# Substitutions in a nanobody against a DUF3303 protein

Target, a DUF3303 domain-containing protein from Pseudomonadaceae: MLINGIEYRIQFASDVNPRDGLGLECWADNVPILEIFRDDRNQRYVVNLFQQDVPLEILEALIPTARKELGDFMP

Starting binder, a 116-residue nanobody: QLQLVESGGGLVQAGGSMRLSCAASGSGNSNFAGWHRQAPGKQRELVAAILNGRTGYDDSVKGRFTISRDNTKNTVYLQMNSLKVEDTAVYYCARIDYGEGSNFYWGQGTQVTVSS

The two are predicted to dock like this:
């Protein structure tokens, strides 16, 4: 996935114990930037940032994919 | 509340090795553990991380640094080999608490100084 000429890797994580949910991970080269997490226990989406000063355009570019692919909360 | 304590820093000659430790108290169950560093006049950068069981390294340290975790001690390590003067920085351990609002926690930092 290209954002402003930089290649990002998008991955899904389903083995997220002890959490209940599904994560969409964004990696810049070989280090993580952020995770958009579908939190089934609390019935909400959250964003976890793993670096300081994460550019907003990265998050904006990922939201459509997260809404489409993470889907509805599980009970 | 999660508290992080880094240790193991100090002075080392170029080409040497050093291991940093990050002990966590409180909740230790985190899918993320990371090491950031900040050199003088530079921005803090993530150089090594574990996220959801996957490890990653910035290109500047790949092949020389190894992140690991001992869940029985709730401790994260950074093994640093083949150290260079450019590795001189304050190293910060980072974790995420999964509570009611995911919170990013930093340690106090430990100084690593690599002399030529």
């Amino acid at each position: 996935m290209l954002i402003n000429g930089i290649e990002y890797r998008i991955q899904f994580a389903s083995d997220v114990n002890p959490r209940d949910g599904l994560g969409l991970e964004c990696w810049a080269d070989n280090v993580p930037i952020l995770e958009i997490f579908r939190d089934d226990r609390n019935q909400r989406y959250v964003v976890n940032l793993f670096q300081q000063d994460v550019p907003l355009e990265i998050l904006e570019a990922l939201i459509p994919t997260a809404r489409k692919e993470l889907g509805d909360f599980m009970p | 509340q999660l508290q992080l304590v880094e240790s193991g820093g100090g002075l080392v000659q170029a080409g040497g090795s050093m291991r940093l430790s990050c002990a966590a108290s409180g909740s230790g169950n985190s899918n993320f553990a990371g090491w950031h560093r900040q050199a003088p006049g530079k921005q803090r950068e993530l150089v090594a991380a574990i996220l959801n069981g996957r490890t990653g390294y910035d290109d500047s340290v790949k092949g020389r640094f190894t992140i690991s975790r001992d869940n029985t001690k709730n401790t994260v390590y950074l093994q640093m080999n083949s150290l260079k003067v450019e590795d001189t920085a304050v190293y910060y351990c980072a974790r995420i608490d999964y509570g009611e609002g995911s919170n990013f926690y930093w340690g106090q930092g430990t100084q690593v100084t690599v002399s030529s």

The site covered several target strands and their adjoining loops. Initially, the binder's CDR1 loop lay against target residues Val16 to Arg19, CDR2 crossed Glu25, Trp27, Pro32 and Glu35, and CDR3 reached Arg19, Asn48 and Phe50. Numbering is sequential along each chain rather than following an antibody scheme. All structures and outcomes here are unverified predictions from a structural model.

## p.Asn52Lys, p.Thr55Ile, p.Tyr98Arg and p.Gly99Ser

After these substitutions, the binder showed a predicted gain in affinity over the starting design. In CDR2, Lys52 replaced hydrogen bonds to target Glu25 and Glu35 with salt bridges. In CDR3, Tyr98 had rested on target Arg19, whereas Arg98 paired with Asp15 and Glu35. Binder Ile55 and Ser99 made little or no contact. Charge complementarity was the likely explanation, though no substitution was isolated. This variant became the running best.

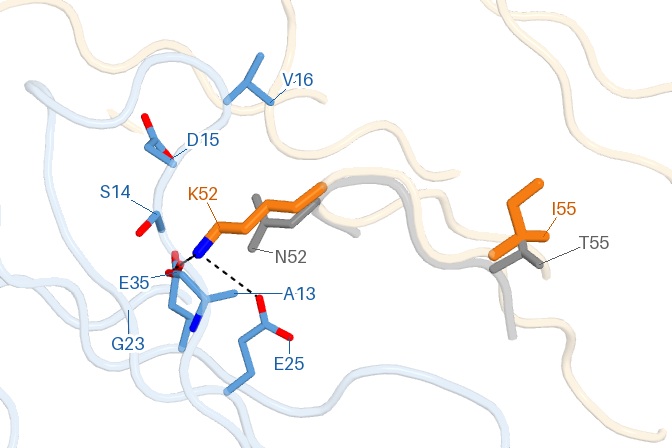
Binder p.Asn52Lys and p.Thr55Ile with target Asp15, Glu25 and Glu35, showing old side chains in gray, new ones in orange and target residues in blue. Dashes in these pictures mark polar contacts in a single prediction; the text counts only contacts that most of the models share.

## p.Arg98Tyr and p.Phe104Ile

This pair was predicted to destabilize binding. Binder Tyr98 gave up the salt bridges and lay against target Pro18 and Arg19. Also in CDR3, Phe104 had covered target Leu49 and Phe50, but Ile104 only grazed Leu49. Either loss could have mattered, and neither substitution was kept.

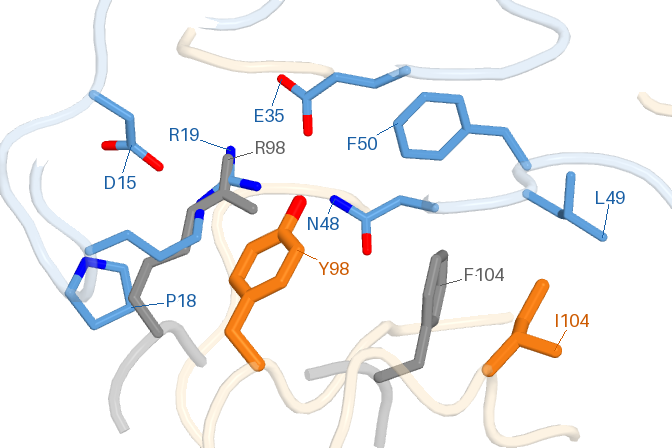
Binder p.Arg98Tyr and p.Phe104Ile with target Asp15, Arg19, Glu35 and Phe50.

## p.Leu51Ile and p.Arg54Lys

Swapping in these CDR2 residues left a weaker predicted binder, so the running best stood. Ile51 lost leucine's contact with target Pro32, while binder Lys54 preserved the salt bridge to target Glu25 and added contacts with Gln11 and Trp27. Isoleucine's branching may have fitted less well, but the contacts gave no clear explanation.

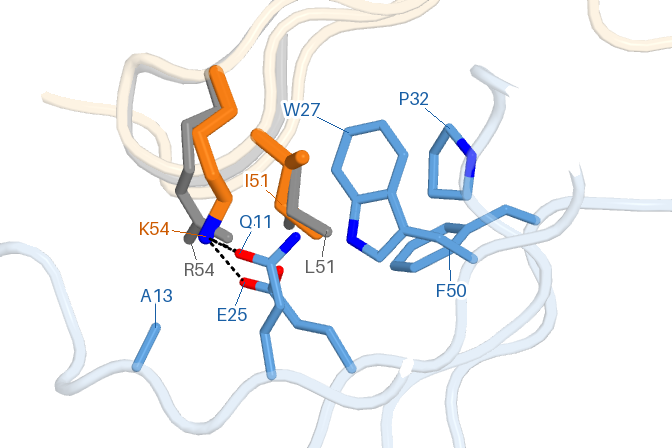
Binder p.Leu51Ile and p.Arg54Lys with target Glu25, Trp27 and Pro32.

## p.Asn31Arg and p.Lys52His

Compared with the running best, this variant showed a loss of predicted affinity and was dropped. In CDR1, Arg31 formed salt bridges to target Asp15 and Glu35 but lost asparagine's backbone bond to Val16. Binder His52, probably uncharged, lost both of lysine's salt bridges, and binder Arg98 parted from target Glu35. The added charge apparently failed to compensate.

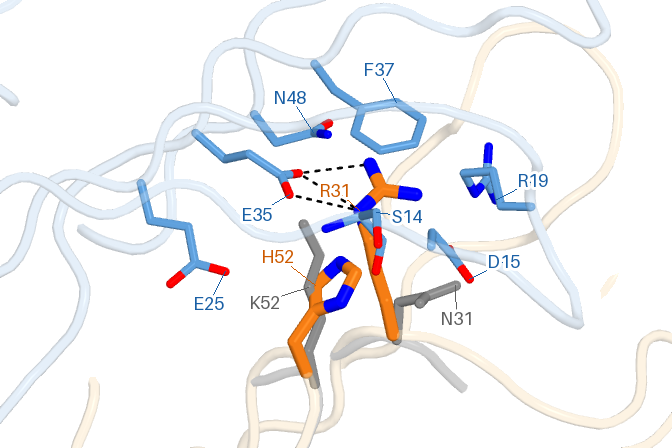
Binder p.Lys52His and p.Asn31Arg with target Asp15, Glu25 and Glu35.

## p.Asn31Pro and p.Lys52Arg

Under this variant, the modelled interaction was essentially unaffected, and the running best stayed. Binder Pro31 still touched target Asp15 but lacked asparagine's hydrogen bonds. Binder Arg52 paired with target Asp15 as well as Glu25 and Glu35. Gains and losses may have cancelled.

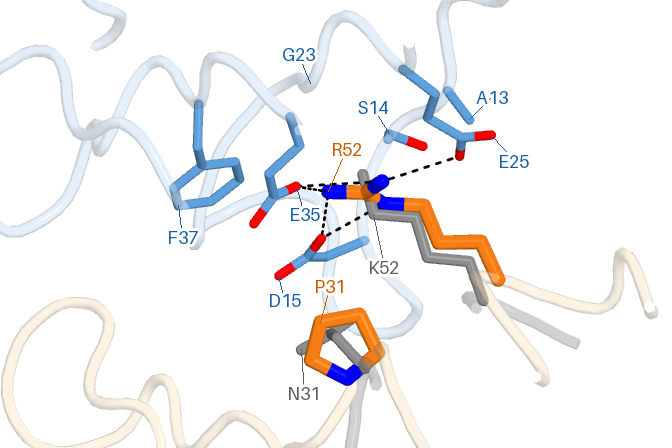
Binder p.Lys52Arg and p.Asn31Pro with target Asp15, Glu25 and Glu35.

## p.Arg98Leu and p.Phe104Glu

With these substitutions, the binder was predicted to bind far less strongly. Its Leu98 touched target Arg19, Asn48 and Phe50 but could form no salt bridges. Its Glu104 lost phenylalanine's contact with target Phe50. Removing both charge pairing and hydrophobic packing probably explained the drop, and neither change was kept.

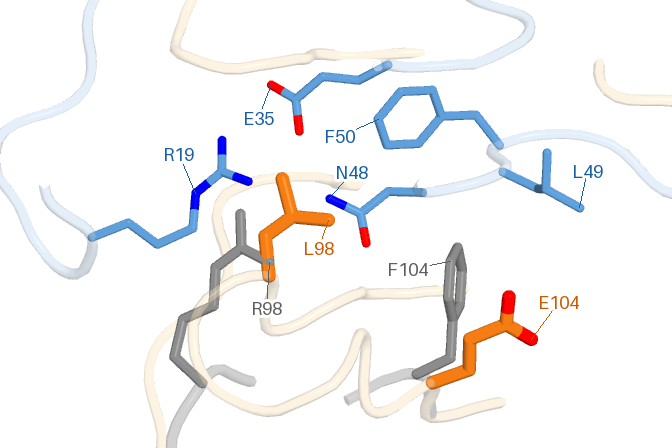
Binder p.Arg98Leu and p.Phe104Glu with target Arg19, Glu35 and Phe50, the old binder overlaid on the new pose.

## p.Ile96Leu and p.Glu100Asp

These CDR3 substitutions brought a gain in predicted affinity, and both entered the running best. Leu96 lay against target Asn48 and Phe50 just as isoleucine had. Binder Glu100 had only brushed target Asn42, and Asp100 made no lasting contact. Binder Ser99 gained a backbone hydrogen bond to target Arg41, suggesting a loop adjustment, but the substituted residues' own contacts did not explain the gain.

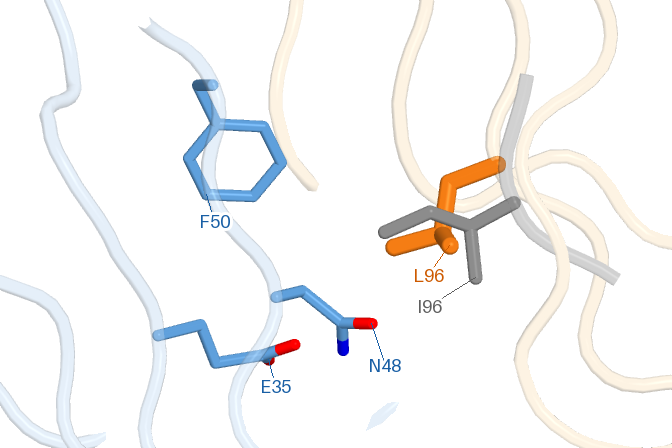
Binder p.Ile96Leu with target Glu35, Asn48 and Phe50.

## p.Lys52Asn and p.Phe104Ile

The computed verdict on this pair was strongly destabilizing for binding, and it was discarded. Binder Lys52 had been pairing with target Asp15, Glu25 and Glu35; among these, Asn52 managed only a hydrogen bond to Glu25. Binder Ile104 retained target Phe50 but lost Asn48. The missing charge was a plausible cause, though not separable from the missing ring.

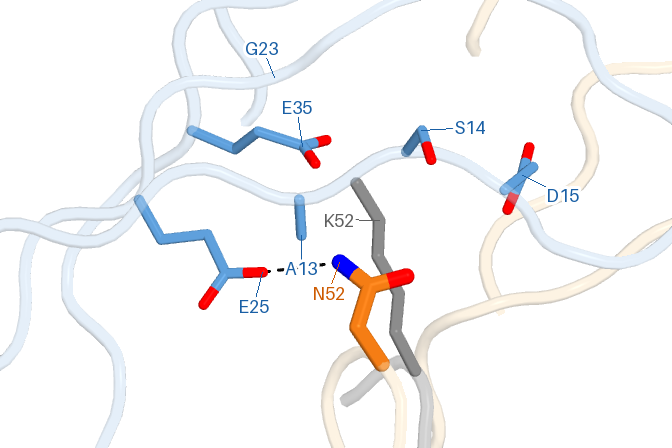
Binder p.Lys52Asn with target Asp15, Glu25 and Glu35.

## p.Gly56Phe and p.Ser102Asp

Introducing this pair left a far weaker predicted binder, which was not kept. It could not be placed reliably, so its contacts were unknown. In CDR2, Gly56 had skimmed target Trp27, Asn30 and Val31, perhaps leaving no room for a ring. In CDR3, Ser102 had hydrogen-bonded to target Asn48, where a negative charge may have been unwelcome.

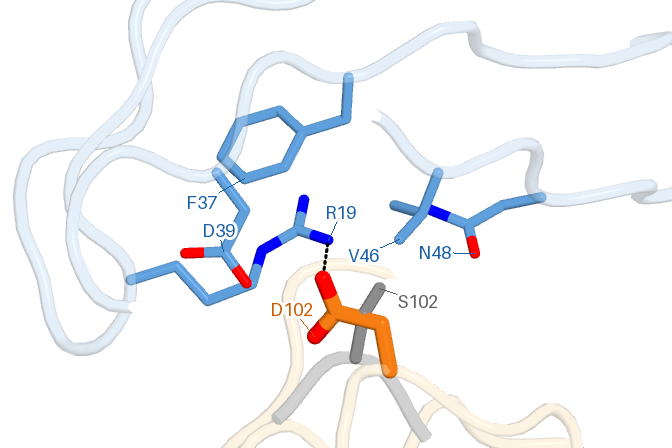
Binder p.Ser102Asp with target Phe37, Asp39 and Asn48.

## p.Tyr57Leu and p.Ser99Trp

Relative to the running best, this variant showed a large loss of predicted affinity and was set aside. In CDR2, Leu57 kept the backbone bond to target Asn30. Binder Trp99 leaned on target Arg41, and its backbone bond shifted to Asn42. Binder Gln43 lost target Gln52 and Asp53, but these changes did not clearly account for so large a drop.

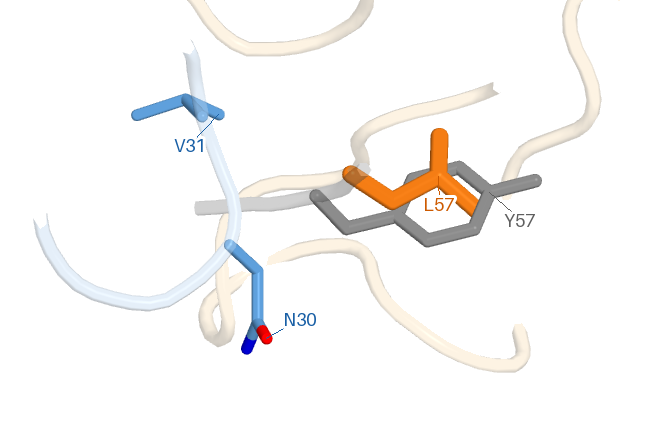
Binder p.Tyr57Leu with target Asn30 and Val31.

## p.Asn31Lys and p.Tyr57Gln

Under this variant, the modelled interaction was favoured, making it the running best. Binder Lys31 stayed against target Asp15, without a salt bridge, and kept the bond to the Val16 backbone. Binder Gln57 retained the backbone pairing with target Asn30. Framework Leu46 gained contacts with target Val31 and Gln51, while binder Lys52 lost its bridge to target Glu25. These mixed changes left the cause uncertain.

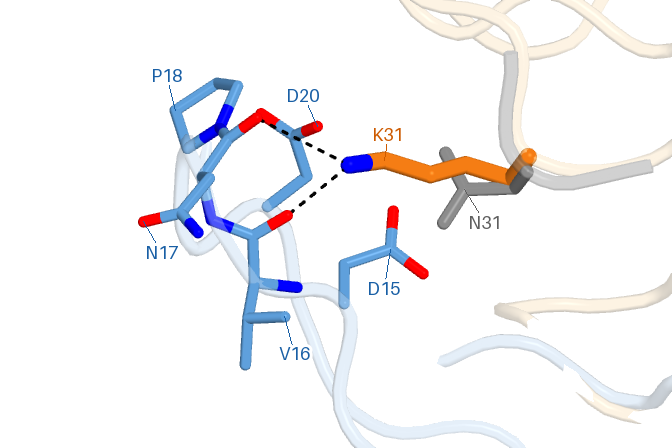
Binder p.Asn31Lys with target Asp15, Val16 and Asp20.

## p.Lys52Arg and p.Arg98Leu

Edited this way, the binder was expected to bind far less strongly, and the running best stood. Its Arg52 added a salt bridge to target Glu25. Its Leu98 touched target Asp15 and Phe37 but lost arginine's bridges to Asp15 and Glu35. Since Arg52 had been tolerated alongside Pro31, position 98 was the likelier cause.

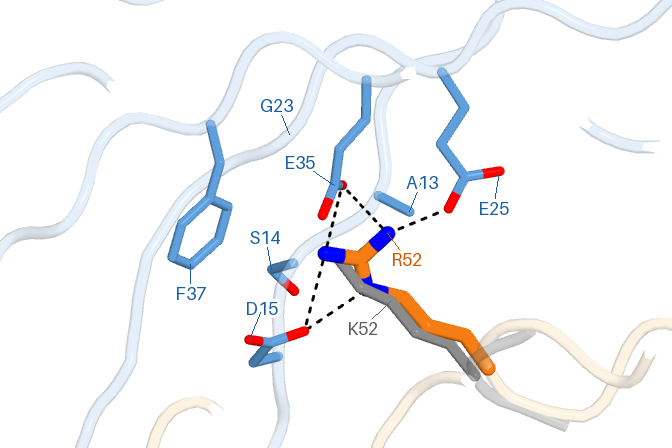
Binder p.Lys52Arg with target Asp15, Glu25 and Glu35.

## p.Leu51Asp and p.Gly56Thr

After these CDR2 substitutions, predicted affinity fell far below the running best, and neither was kept. No dependable binding arrangement emerged. Binder Leu51 had nestled among target Glu25, Trp27, Pro32 and Phe50, where aspartate would probably bury a charge beside another acid. Threonine may also have crowded the space at binder position 56.

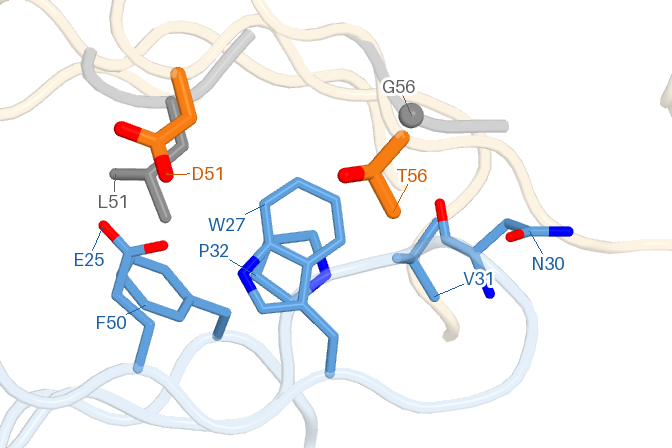
Binder p.Leu51Asp and p.Gly56Thr with target Glu25, Trp27, Pro32 and Phe50, the variant overlaid on the earlier design's pose.

## p.Gln57Tyr and p.Asp100Leu

This pair was computed to destabilize binding and was dropped. Binder Tyr57 kept the backbone bond to target Asn30, and binder Leu100 lost only aspartate's glancing contact with target Arg41. The contacts did not explain the result.

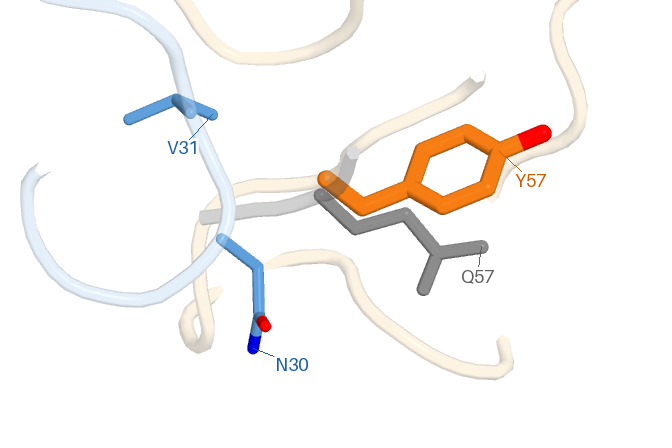
Binder p.Gln57Tyr with target Asn30 and Val31.

## p.Lys31Asn, p.Lys52Asn, p.Gln57Tyr and p.Arg98Tyr

Restoring these starting residues left a far weaker predicted binder, so the running best remained. Binder Asn31 and Asn52 hydrogen-bonded to the target's acids and Arg19, binder Tyr98 returned to that arginine, and position 57 kept its backbone bond. The salt bridges from positions 52 and 98 vanished, suggesting that neutral hydrogen bonds were poor replacements.

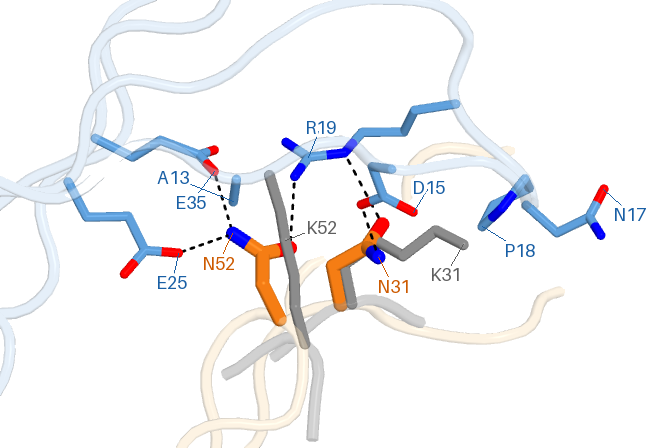
Binder p.Lys52Asn and p.Lys31Asn with target Asp15, Arg19, Glu25 and Glu35.

## p.Leu96Thr and p.Arg98Tyr

Against the running best, this variant showed a large loss of predicted affinity and was not kept. The binder's smaller, polar Thr96 lost target Asn48 and scarcely reached Phe50. Its Tyr98 again traded salt bridges for contact with target Pro18 and Arg19. Both losses plausibly contributed.

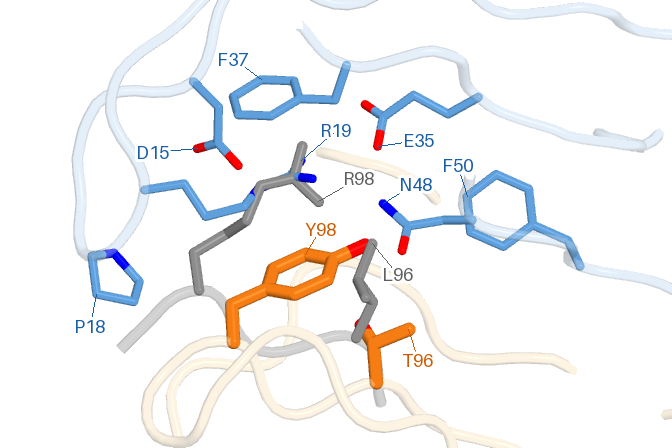
Binder p.Arg98Tyr and p.Leu96Thr with target Asp15, Arg19, Glu35 and Phe50.

## The final design and what the target favoured

The best design overall: QLQLVESGGGLVQAGGSMRLSCAASGSGNSKFAGWHRQAPGKQRELVAAILKGRIGQDDSVKGRFTISRDNTKNTVYLQMNSLKVEDTAVYYCARLDRSDGSNFYWGQGTQVTVSS

It carried p.Asn31Lys, p.Asn52Lys, p.Thr55Ile, p.Tyr57Gln, p.Ile96Leu, p.Tyr98Arg, p.Gly99Ser and p.Glu100Asp. Its predicted binding was far better than the starting design's, and its interface was modelled with confidence.

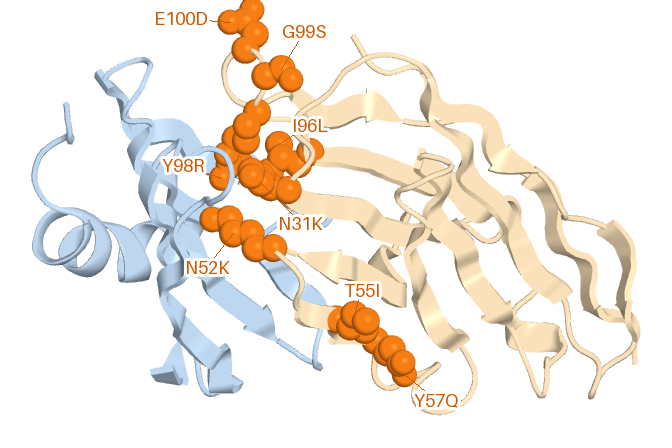
The final complex, with the target in pale blue, the binder in pale orange and side chains that differ from the start as orange spheres.

The predictions favoured positive charge facing target Asp15, Glu25 and Glu35, supplied by binder Arg98 and Lys52 (or possibly Arg52), with Arg54 alongside. They also favoured hydrophobic side chains around target Phe50, namely binder Leu51, Leu96 and Phe104, with Leu51 also covering target Trp27 and Pro32. Binder Lys31 and Gln57 were favoured together, for less evident reasons.

The changes to avoid, by these predictions, were neutral residues at binder positions 52 or 98, polar or acidic residues at 51, 96 or 104, and probably any enlargement of Gly56. Because every variant combined substitutions, each of these preferences remained an inference.